# Substitutions in an antibody against 6-carboxy-5,6,7,8-tetrahydropterin synthase

The target is 6-carboxy-5,6,7,8-tetrahydropterin synthase from Robiginitomaculaceae.

Target sequence: MAAYLEIEKDFQFEAAHYFGHPDANDLFKHIHGHSFTGKVIVRGDAQSDKGWIRDLWKIETLVKEVVEPLDHSLLNNIEGLEQPALEQIAMWIFERLSLKLPGLICVEVGRPTCGERARYCVLPDSSVT

Starting antibody Fv, numbered sequentially along each chain: VH: EVQLVESGGGLIQPGGSLRLSCAASGFNFGSRFMSWVRQAPGKGLEWVSVIFLSGSTYYADSVKGRFTISRDNSKNTLYLQMSSLRAEDTAVYYCARNLRTALDYWGQGTMVTVSS VL: DIQMTQSPFTLSASVGDRVTITCRASQSITSYINWYQQKPGKAPKLLIYASDRLYSGVPSRFSGSESGTDFTLTISSLQPEDFATYYCQQADYYGTTFGQGTKVEIK

In silico complex, binder last:
Amino acid sequence: MAAYLEIEKDFQFEAAHYFGHPDANDLFKHIHGHSFTGKVIVRGDAQSDKGWIRDLWKIETLVKEVVEPLDHSLLNNIEGLEQPALEQIAMWIFERLSLKLPGLICVEVGRPTCGERARYCVLPDSSVT
Amino acid sequence: EVQLVESGGGLIQPGGSLRLSCAASGFNFGSRFMSWVRQAPGKGLEWVSVIFLSGSTYYADSVKGRFTISRDNSKNTLYLQMSSLRAEDTAVYYCARNLRTALDYWGQGTMVTVSS
Amino acid sequence: DIQMTQSPFTLSASVGDRVTITCRASQSITSYINWYQQKPGKAPKLLIYASDRLYSGVPSRFSGSESGTDFTLTISSLQPEDFATYYCQQADYYGTTFGQGTKVEIK
């Protein structure tokens, strides 16, 4: 079994959301604002000449770019987050990062004030090293 | 041995519809994102679409609204439903397996020709 | 959208030569680049992923690097089987962009 390295990059954002189909005249009664926290987990390959994860600044930059549209937003207005449960937010972030960030294995999103976290993980195929 | 075998290509008139299939074997199909990439005769590679494990899909602007990618994990099969076909859709269509950002296995392709 | 421009379009070389192919992004972006080899009538094959990581089974004469908006594929000593067309690829959540290709021919 080959060794591997993992890097975690924490992120946070402030956003509002609602569930269901509230009356348009009463929408604001159903909107809830939360502080969201999360992490991105990146796994490196085992190669003797190369670091497992060399570009920490790239990881930080890409995570910030994907999370930035969520910050100070109504999540329900974002394509793909019309029903923004924690698990849907985690999947949304994962999918947008997975085409930009090699080695991505997990995204976690939580609401600390609610004590809730959701994690979406796609682990590497062992045939890929 | 990983294999990806495309089928369903052929000659079709503009405005027509065609469904491509890609039979996968030799790996855990349900654990991988899958893509379609096309190559017009004598031209370079053009990404067409990707499908994620969640079922989320993304499309190149040139095909959005006309093509639908889908998969059936119980049959290890990827599909591309094409409609409102145009002459510029003429190409070899490759099924490809994603390694996150990269495409690490490709089928041999199926030719789609759109002409009157 | 980010445009990926390869240079040269065509390259003539002899067996044993060091070959360098450049892929340039149209603007400075944070990205990783993948490289593919395609022989006539065949599907492409992955060579390099994440800009500089050698894919499994690919000979060590292939290497990748990056500097700013310039990404480079190098073949340290060209072999007869390396005469092919090479494509770079940039992936993004908006989609994937390939360079237009570089054909490496026998001199």

All structures and effects described here are computational predictions, assessed at the binding interface rather than measured.

## 1. Heavy Arg100, light Asp92 and light Tyr93

The mutant combining heavy arginine 100 to valine, light aspartate 92 to glutamine and light tyrosine 93 to aspartate is predicted to bind far less avidly than the starting design, our first running best.

In heavy CDR-H3, Arg100 hydrogen-bonds to the backbone of target Leu104 and Val122. Valine cannot, and rests against target Ser98 and Pro102 instead. In light CDR-L3, Gln92 gives up a salt bridge to target Lys100, and Asp93 loses tyrosine's packing against target Arg96. With these losses arriving together, no single substitution can be blamed.

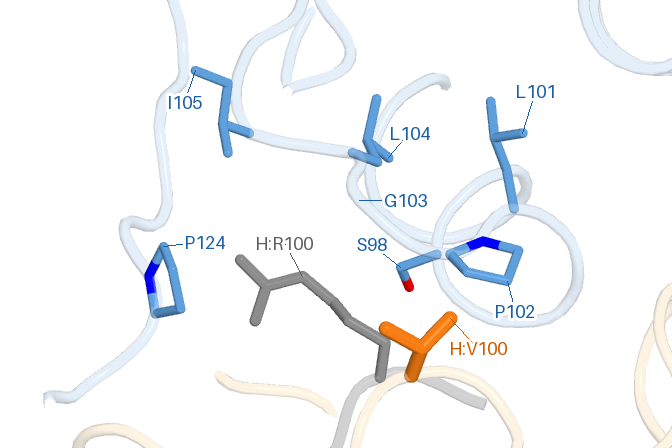
Heavy arginine 100 to valine, with the old side chain in gray, the new one in orange, and target residues including Ser98, Pro102 and Leu104 in blue. Dashes in these pictures mark polar contacts in a single prediction; only those that persist from model to model count as bonds in the text.

## 2. Light Arg53

Engineered into the running best, light arginine 53 to glutamine is predicted to preserve binding. This CDR-L2 arginine only grazes target Asp45 and Trp52, and glutamine likewise just brushes target Ser48. Such glancing contact suggests that the charge contributes little here. Arginine stays.

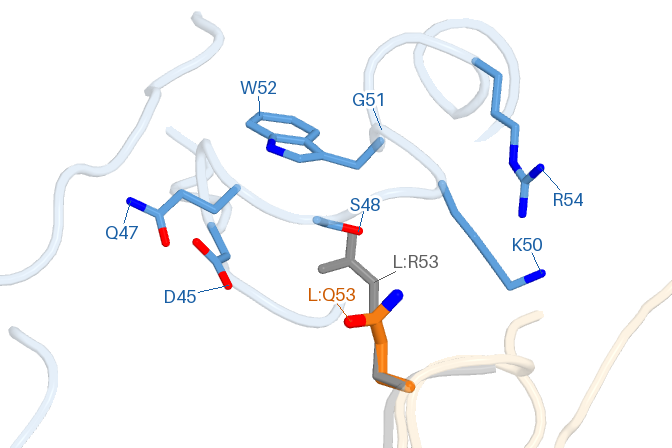
Light arginine 53 to glutamine, near target Asp45, Ser48 and Trp52.

## 3. Light Tyr93

For the light tyrosine 93 to methionine mutant, the predicted strength of binding persists. Methionine drops the ring's packing against target Arg96 and scarcely reaches target Lys100, while heavy Tyr58 gains contact with target Leu99. That gain may offset the loss, or the original contact may be worth little. The running best keeps tyrosine.

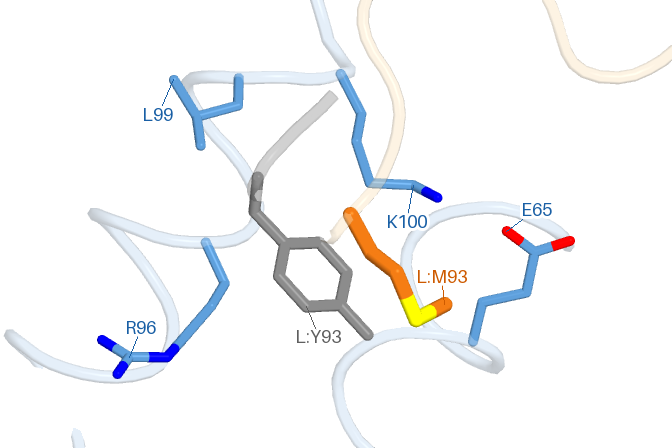
Light tyrosine 93 to methionine, with target Arg96 and Lys100.

## 4. Heavy Ser54

There is reason to expect that heavy serine 54 to leucine makes binding neither stronger nor weaker. This CDR-H2 serine touches target Met91 and hydrogen-bonds to target Glu95. Leucine trades the bond for added packing against target Tyr120, and heavy Tyr58 picks up a bond to that glutamate. The exchange appears even, and serine remains.

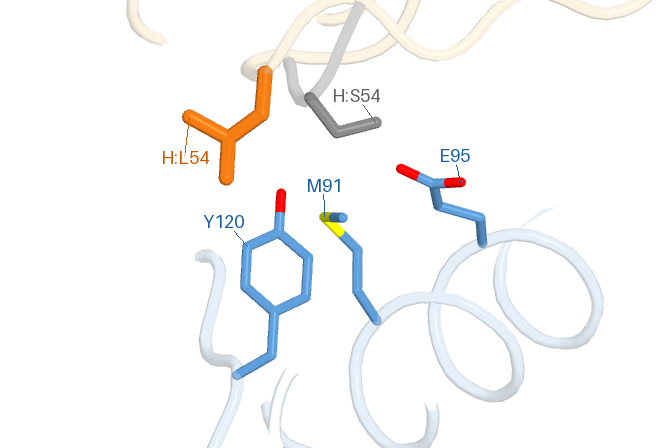
Heavy serine 54 to leucine, among target Met91, Glu95 and Tyr120.

## 5. Heavy Tyr58

What heavy tyrosine 58 to phenylalanine does to predicted binding, relative to the running best, is improve it. The CDR-H2 tyrosine hardly meets target Arg96, whereas phenylalanine settles against both Arg96 and Leu99 on a target helix. Light Asp52 also gains contact with target Lys50.

The substitution removes only a hydroxyl. A plausible reading is that a purely nonpolar side chain better suits the surface formed by the leucine and the arginine's hydrocarbon stem. This mutant becomes the running best.

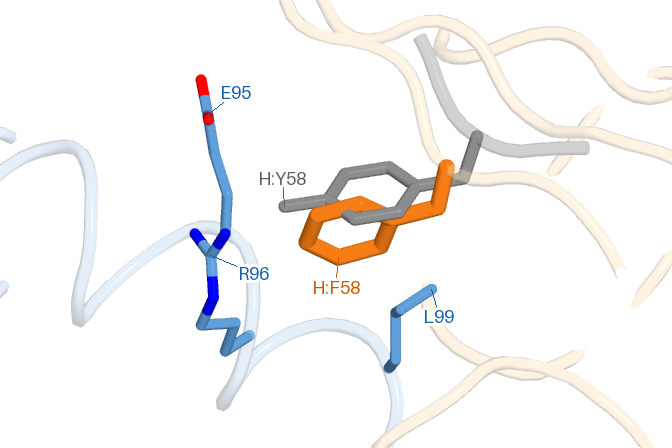
Heavy tyrosine 58 to phenylalanine, beside target Glu95, Arg96 and Leu99.

## 6. Light Tyr49

The light tyrosine 49 to threonine mutant should, by prediction, bind just as the running best does. Neither residue at this framework position keeps a steady contact with the target, which probably explains why shrinking it has so little effect. Tyrosine is retained.

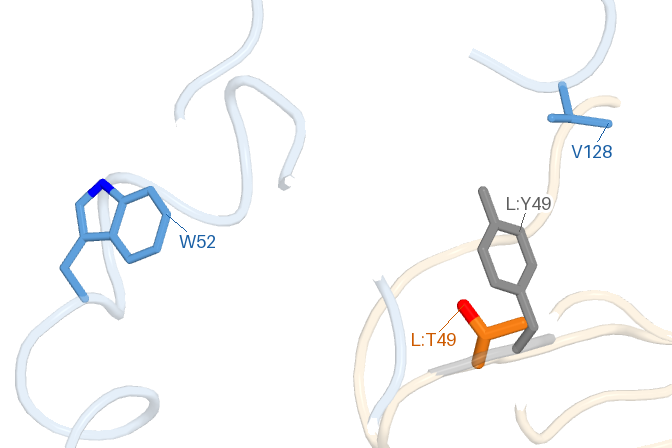
Light tyrosine 49 to threonine, with target Trp52 and Val128.

## 7. Heavy Ser31, heavy Phe52 and light Tyr93

Engineered together, heavy serine 31 to aspartate, heavy phenylalanine 52 to asparagine and light tyrosine 93 to leucine loosen predicted binding.

In CDR-H2, heavy Phe52 lies against target Glu95 and Leu99. Asparagine hydrogen-bonds to the glutamate but leaves the leucine, and heavy Ser56 loses its own bond to that glutamate. Light Leu93 holds on to target Lys100 but releases target Arg96, while heavy position 31, in CDR-H1, stays marginal. Reduced aromatic packing may be the cost, despite new contacts from heavy Phe33 and Ser54, but the substitutions cannot be separated. None is kept.

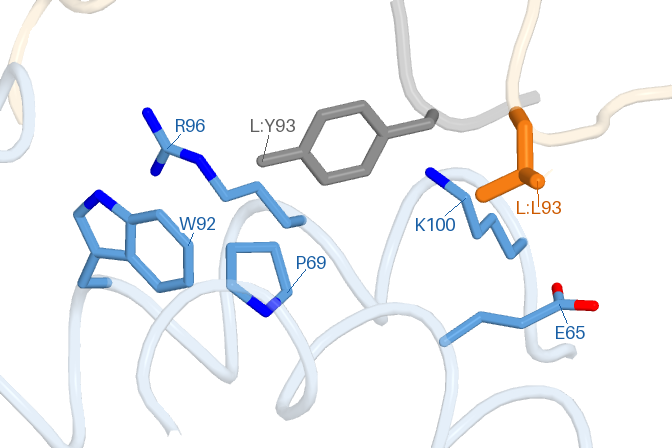
Light tyrosine 93 to leucine, near target Glu65, Arg96 and Lys100.

## 8. Heavy Phe52, light Thr30 and light Ala50

For the mutant with heavy phenylalanine 52 to arginine, light threonine 30 to glutamate and light alanine 50 to valine, the predicted strength of binding shrinks sharply.

In the running best, heavy Phe52 covers target Glu95 and Leu99, light Thr30 meets target Trp57, Lys58, Thr61 and Leu62, and light Ala50 touches target Pro102. Added charge or bulk could disturb these close fits, but the mutant cannot be placed reliably on the target, so the cause stays open. The running best is unchanged.

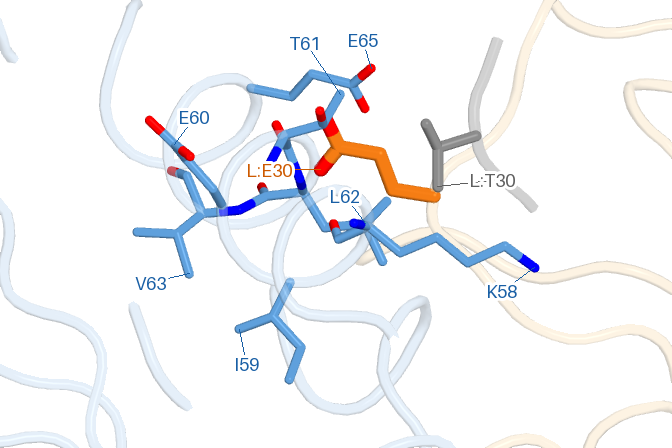
Light threonine 30 to glutamate, laid onto the earlier design's pose beside target Lys58, Thr61 and Leu62.

## 9. Light Tyr32

There is reason to expect that light tyrosine 32 to glutamate makes binding much weaker. This CDR-L1 tyrosine packs against target Lys58, Leu62 and Pro102, spanning a helix and a loop. With glutamate, no trustworthy bound arrangement emerges. The broad ring probably supplies a fit that a possible charge pair with lysine cannot replace. Tyrosine stays.

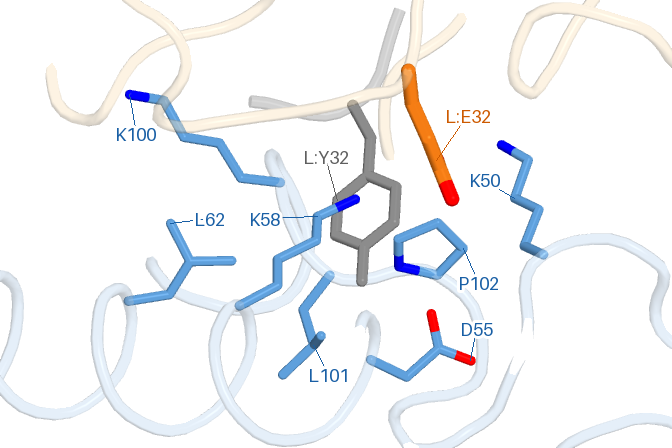
Light tyrosine 32 to glutamate, with target Asp55, Lys58, Leu62 and Pro102.

## 10. Heavy Phe58

What heavy phenylalanine 58 to leucine does to predicted binding is essentially nothing. Leucine only skims target Arg96 and Leu99, while light Tyr93 gains hydrogen bonds to target Glu65 and the backbone of target Leu62. Those gains may compensate, or nonpolar character may matter more here than the ring itself. Phenylalanine is carried forward.

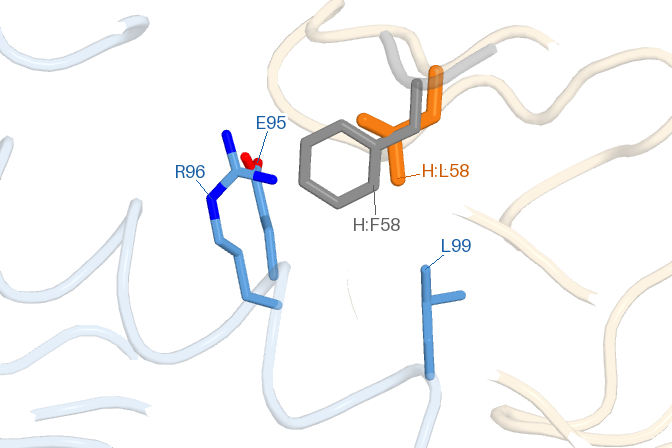
Heavy phenylalanine 58 to leucine, beside target Arg96 and Leu99.

## 11. Heavy Arg32

The heavy arginine 32 to tyrosine mutant is expected to bind about as avidly as the running best. In CDR-H1, arginine forms a salt bridge with target Asp125 and a hydrogen bond with target Ser127. Tyrosine simply leans on the aspartate. Charge pairs open to water often contribute little, which may be the case on this target loop. Arginine remains.

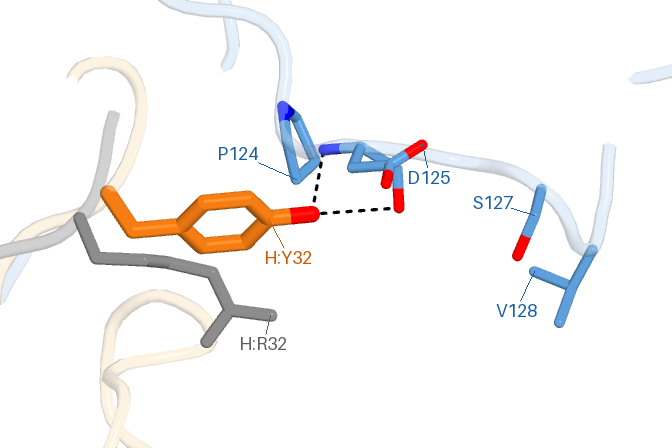
Heavy arginine 32 to tyrosine, near target Asp125 and Ser127.

## 12. Heavy Arg100

Engineered into the running best, heavy arginine 100 to asparagine preserves predicted binding. The shorter amide still hydrogen-bonds to the backbone of target Leu104, though it no longer reaches target Val122. Positive charge therefore looks dispensable. Bonding to the backbone may matter more, although the valine in mutant 1 was never tried alone. Arginine is kept.

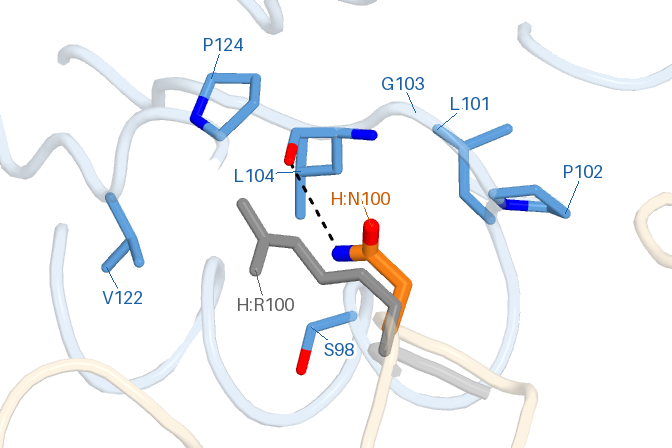
Heavy arginine 100 to asparagine, with target Leu104 and Val122.

## 13. Light Tyr32

For the light tyrosine 32 to histidine mutant, the computed strength of binding falls steeply. As with glutamate, the model finds no dependable placement on the target. Histidine is aromatic but smaller and more polar, so both results suggest that target Lys58, Leu62 and Pro102 need tyrosine's larger, more hydrophobic face. Tyrosine again stays.

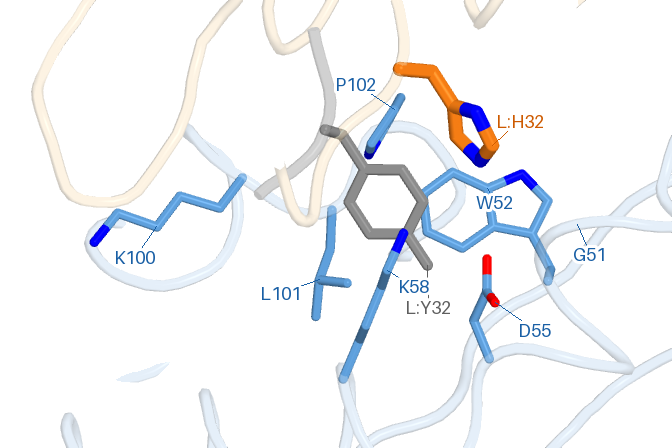
Light tyrosine 32 to histidine, among target Asp55, Lys58 and Pro102.

## 14. Light Ala91

There is reason to expect that light alanine 91 to asparagine makes binding stronger. This CDR-L3 alanine barely reaches target Leu99 and Lys100. Asparagine packs against the leucine and hydrogen-bonds to its backbone, while its own backbone bonds to the lysine. Nearby, light Tyr93 gains hydrogen bonds to target Glu65 and the backbone of target Leu62.

Carbonyls at the end of a helix often lack partners, so an amide donor plausibly suits this spot. This mutant becomes the running best.

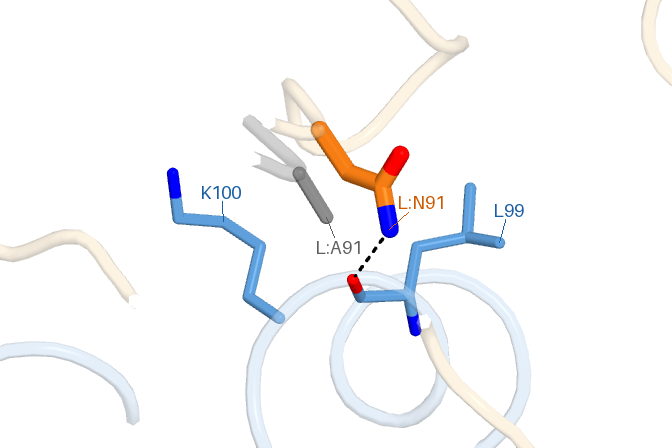
Light alanine 91 to asparagine, against target Leu99 and Lys100.

## 15. Heavy Leu99, light Tyr93 and light Tyr94

What the combination of heavy leucine 99 to asparagine, light tyrosine 93 to phenylalanine and light tyrosine 94 to threonine does to predicted binding is improve it.

Light Phe93 gives up tyrosine's hydrogen bonds, keeps its packing against target Leu62, Glu65, Val66, Arg96 and Lys100, and adds target Leu97. A nonpolar ring may sit more comfortably between these helices. Light Thr94 largely withdraws from target Arg96, and heavy position 99, in CDR-H3, has no lasting target contact before or after. No substitution can claim the gain alone, and all three enter the running best.

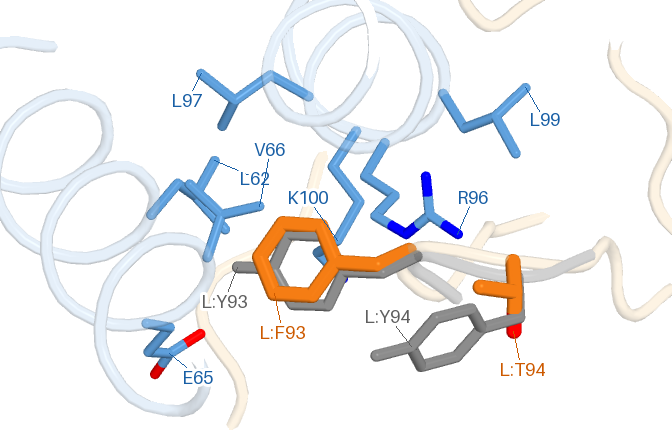
Light tyrosine 93 to phenylalanine and tyrosine 94 to threonine, with target Leu62, Val66, Arg96 and Leu97.

## 16. Light Thr30

The light threonine 30 to glutamate mutant should bind much as the running best does, according to the prediction. This CDR-L1 position loses contact with target Lys58 but keeps its packing against target Thr61 and Leu62 and its backbone hydrogen bond to target Lys100. Its tolerance here suggests that the other substitutions drove the loss in mutant 8, although the background has since changed. Threonine stays.

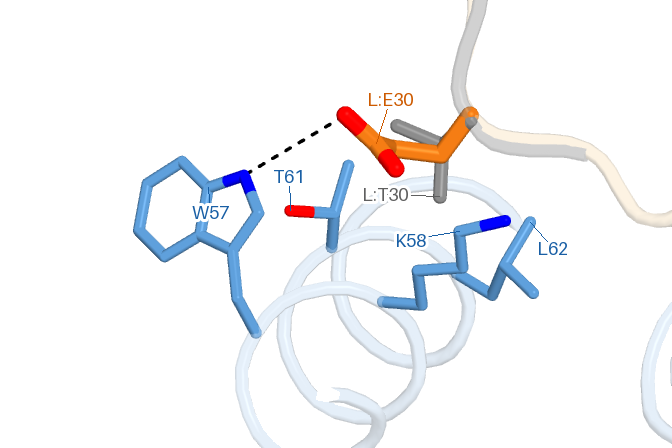
Light threonine 30 to glutamate, beside target Lys58, Thr61 and Leu62.

## The final design

The overall best is mutant 15, predicted to bind far better than the start and with a confidently modelled interface. It carries heavy tyrosine 58 to phenylalanine and leucine 99 to asparagine, plus light alanine 91 to asparagine, tyrosine 93 to phenylalanine and tyrosine 94 to threonine.

Final sequence: VH: EVQLVESGGGLIQPGGSLRLSCAASGFNFGSRFMSWVRQAPGKGLEWVSVIFLSGSTFYADSVKGRFTISRDNSKNTLYLQMSSLRAEDTAVYYCARNNRTALDYWGQGTMVTVSS VL: DIQMTQSPFTLSASVGDRVTITCRASQSITSYINWYQQKPGKAPKLLIYASDRLYSGVPSRFSGSESGTDFTLTISSLQPEDFATYYCQQNDFTGTTFGQGTKVEIK

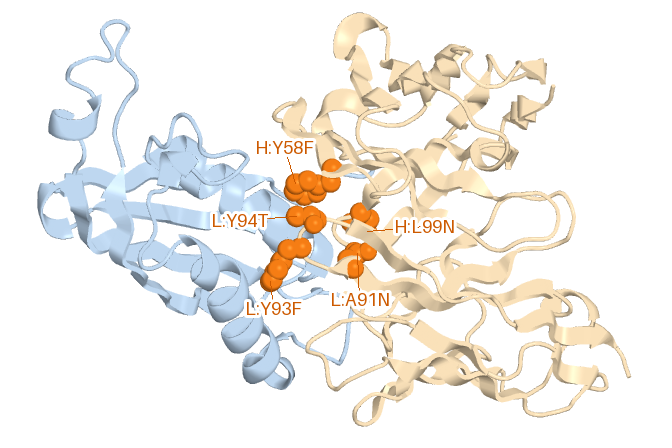
The whole final complex, with the target in pale blue, the antibody in pale orange and the side chains that differ from the start as orange spheres.

## What this target wants from a binder

The predictions favor nonpolar cover of the target's helices, supported by hydrogen bonds to its backbone. Light position 32 prefers tyrosine against target Lys58 and Pro102. Heavy position 58 favors phenylalanine, or leucine, by target Arg96 and Leu99, and light position 91 favors asparagine bonding to the backbone of that target leucine.

Evidence from combined substitutions is less certain, but it supports phenylalanine at light 93 and heavy 52, and a hydrogen-bond donor at heavy 100 for the backbone of target Leu104. Light positions 30, 49 and 53 and heavy positions 32 and 54 tolerate the alternatives tried, without predicted gain.

Above all, the predictions argue against a smaller, more polar residue at light 32. They also discourage combinations that replace heavy Phe52 with a polar residue, or that strip backbone bonds, a salt bridge and aromatic packing all at once.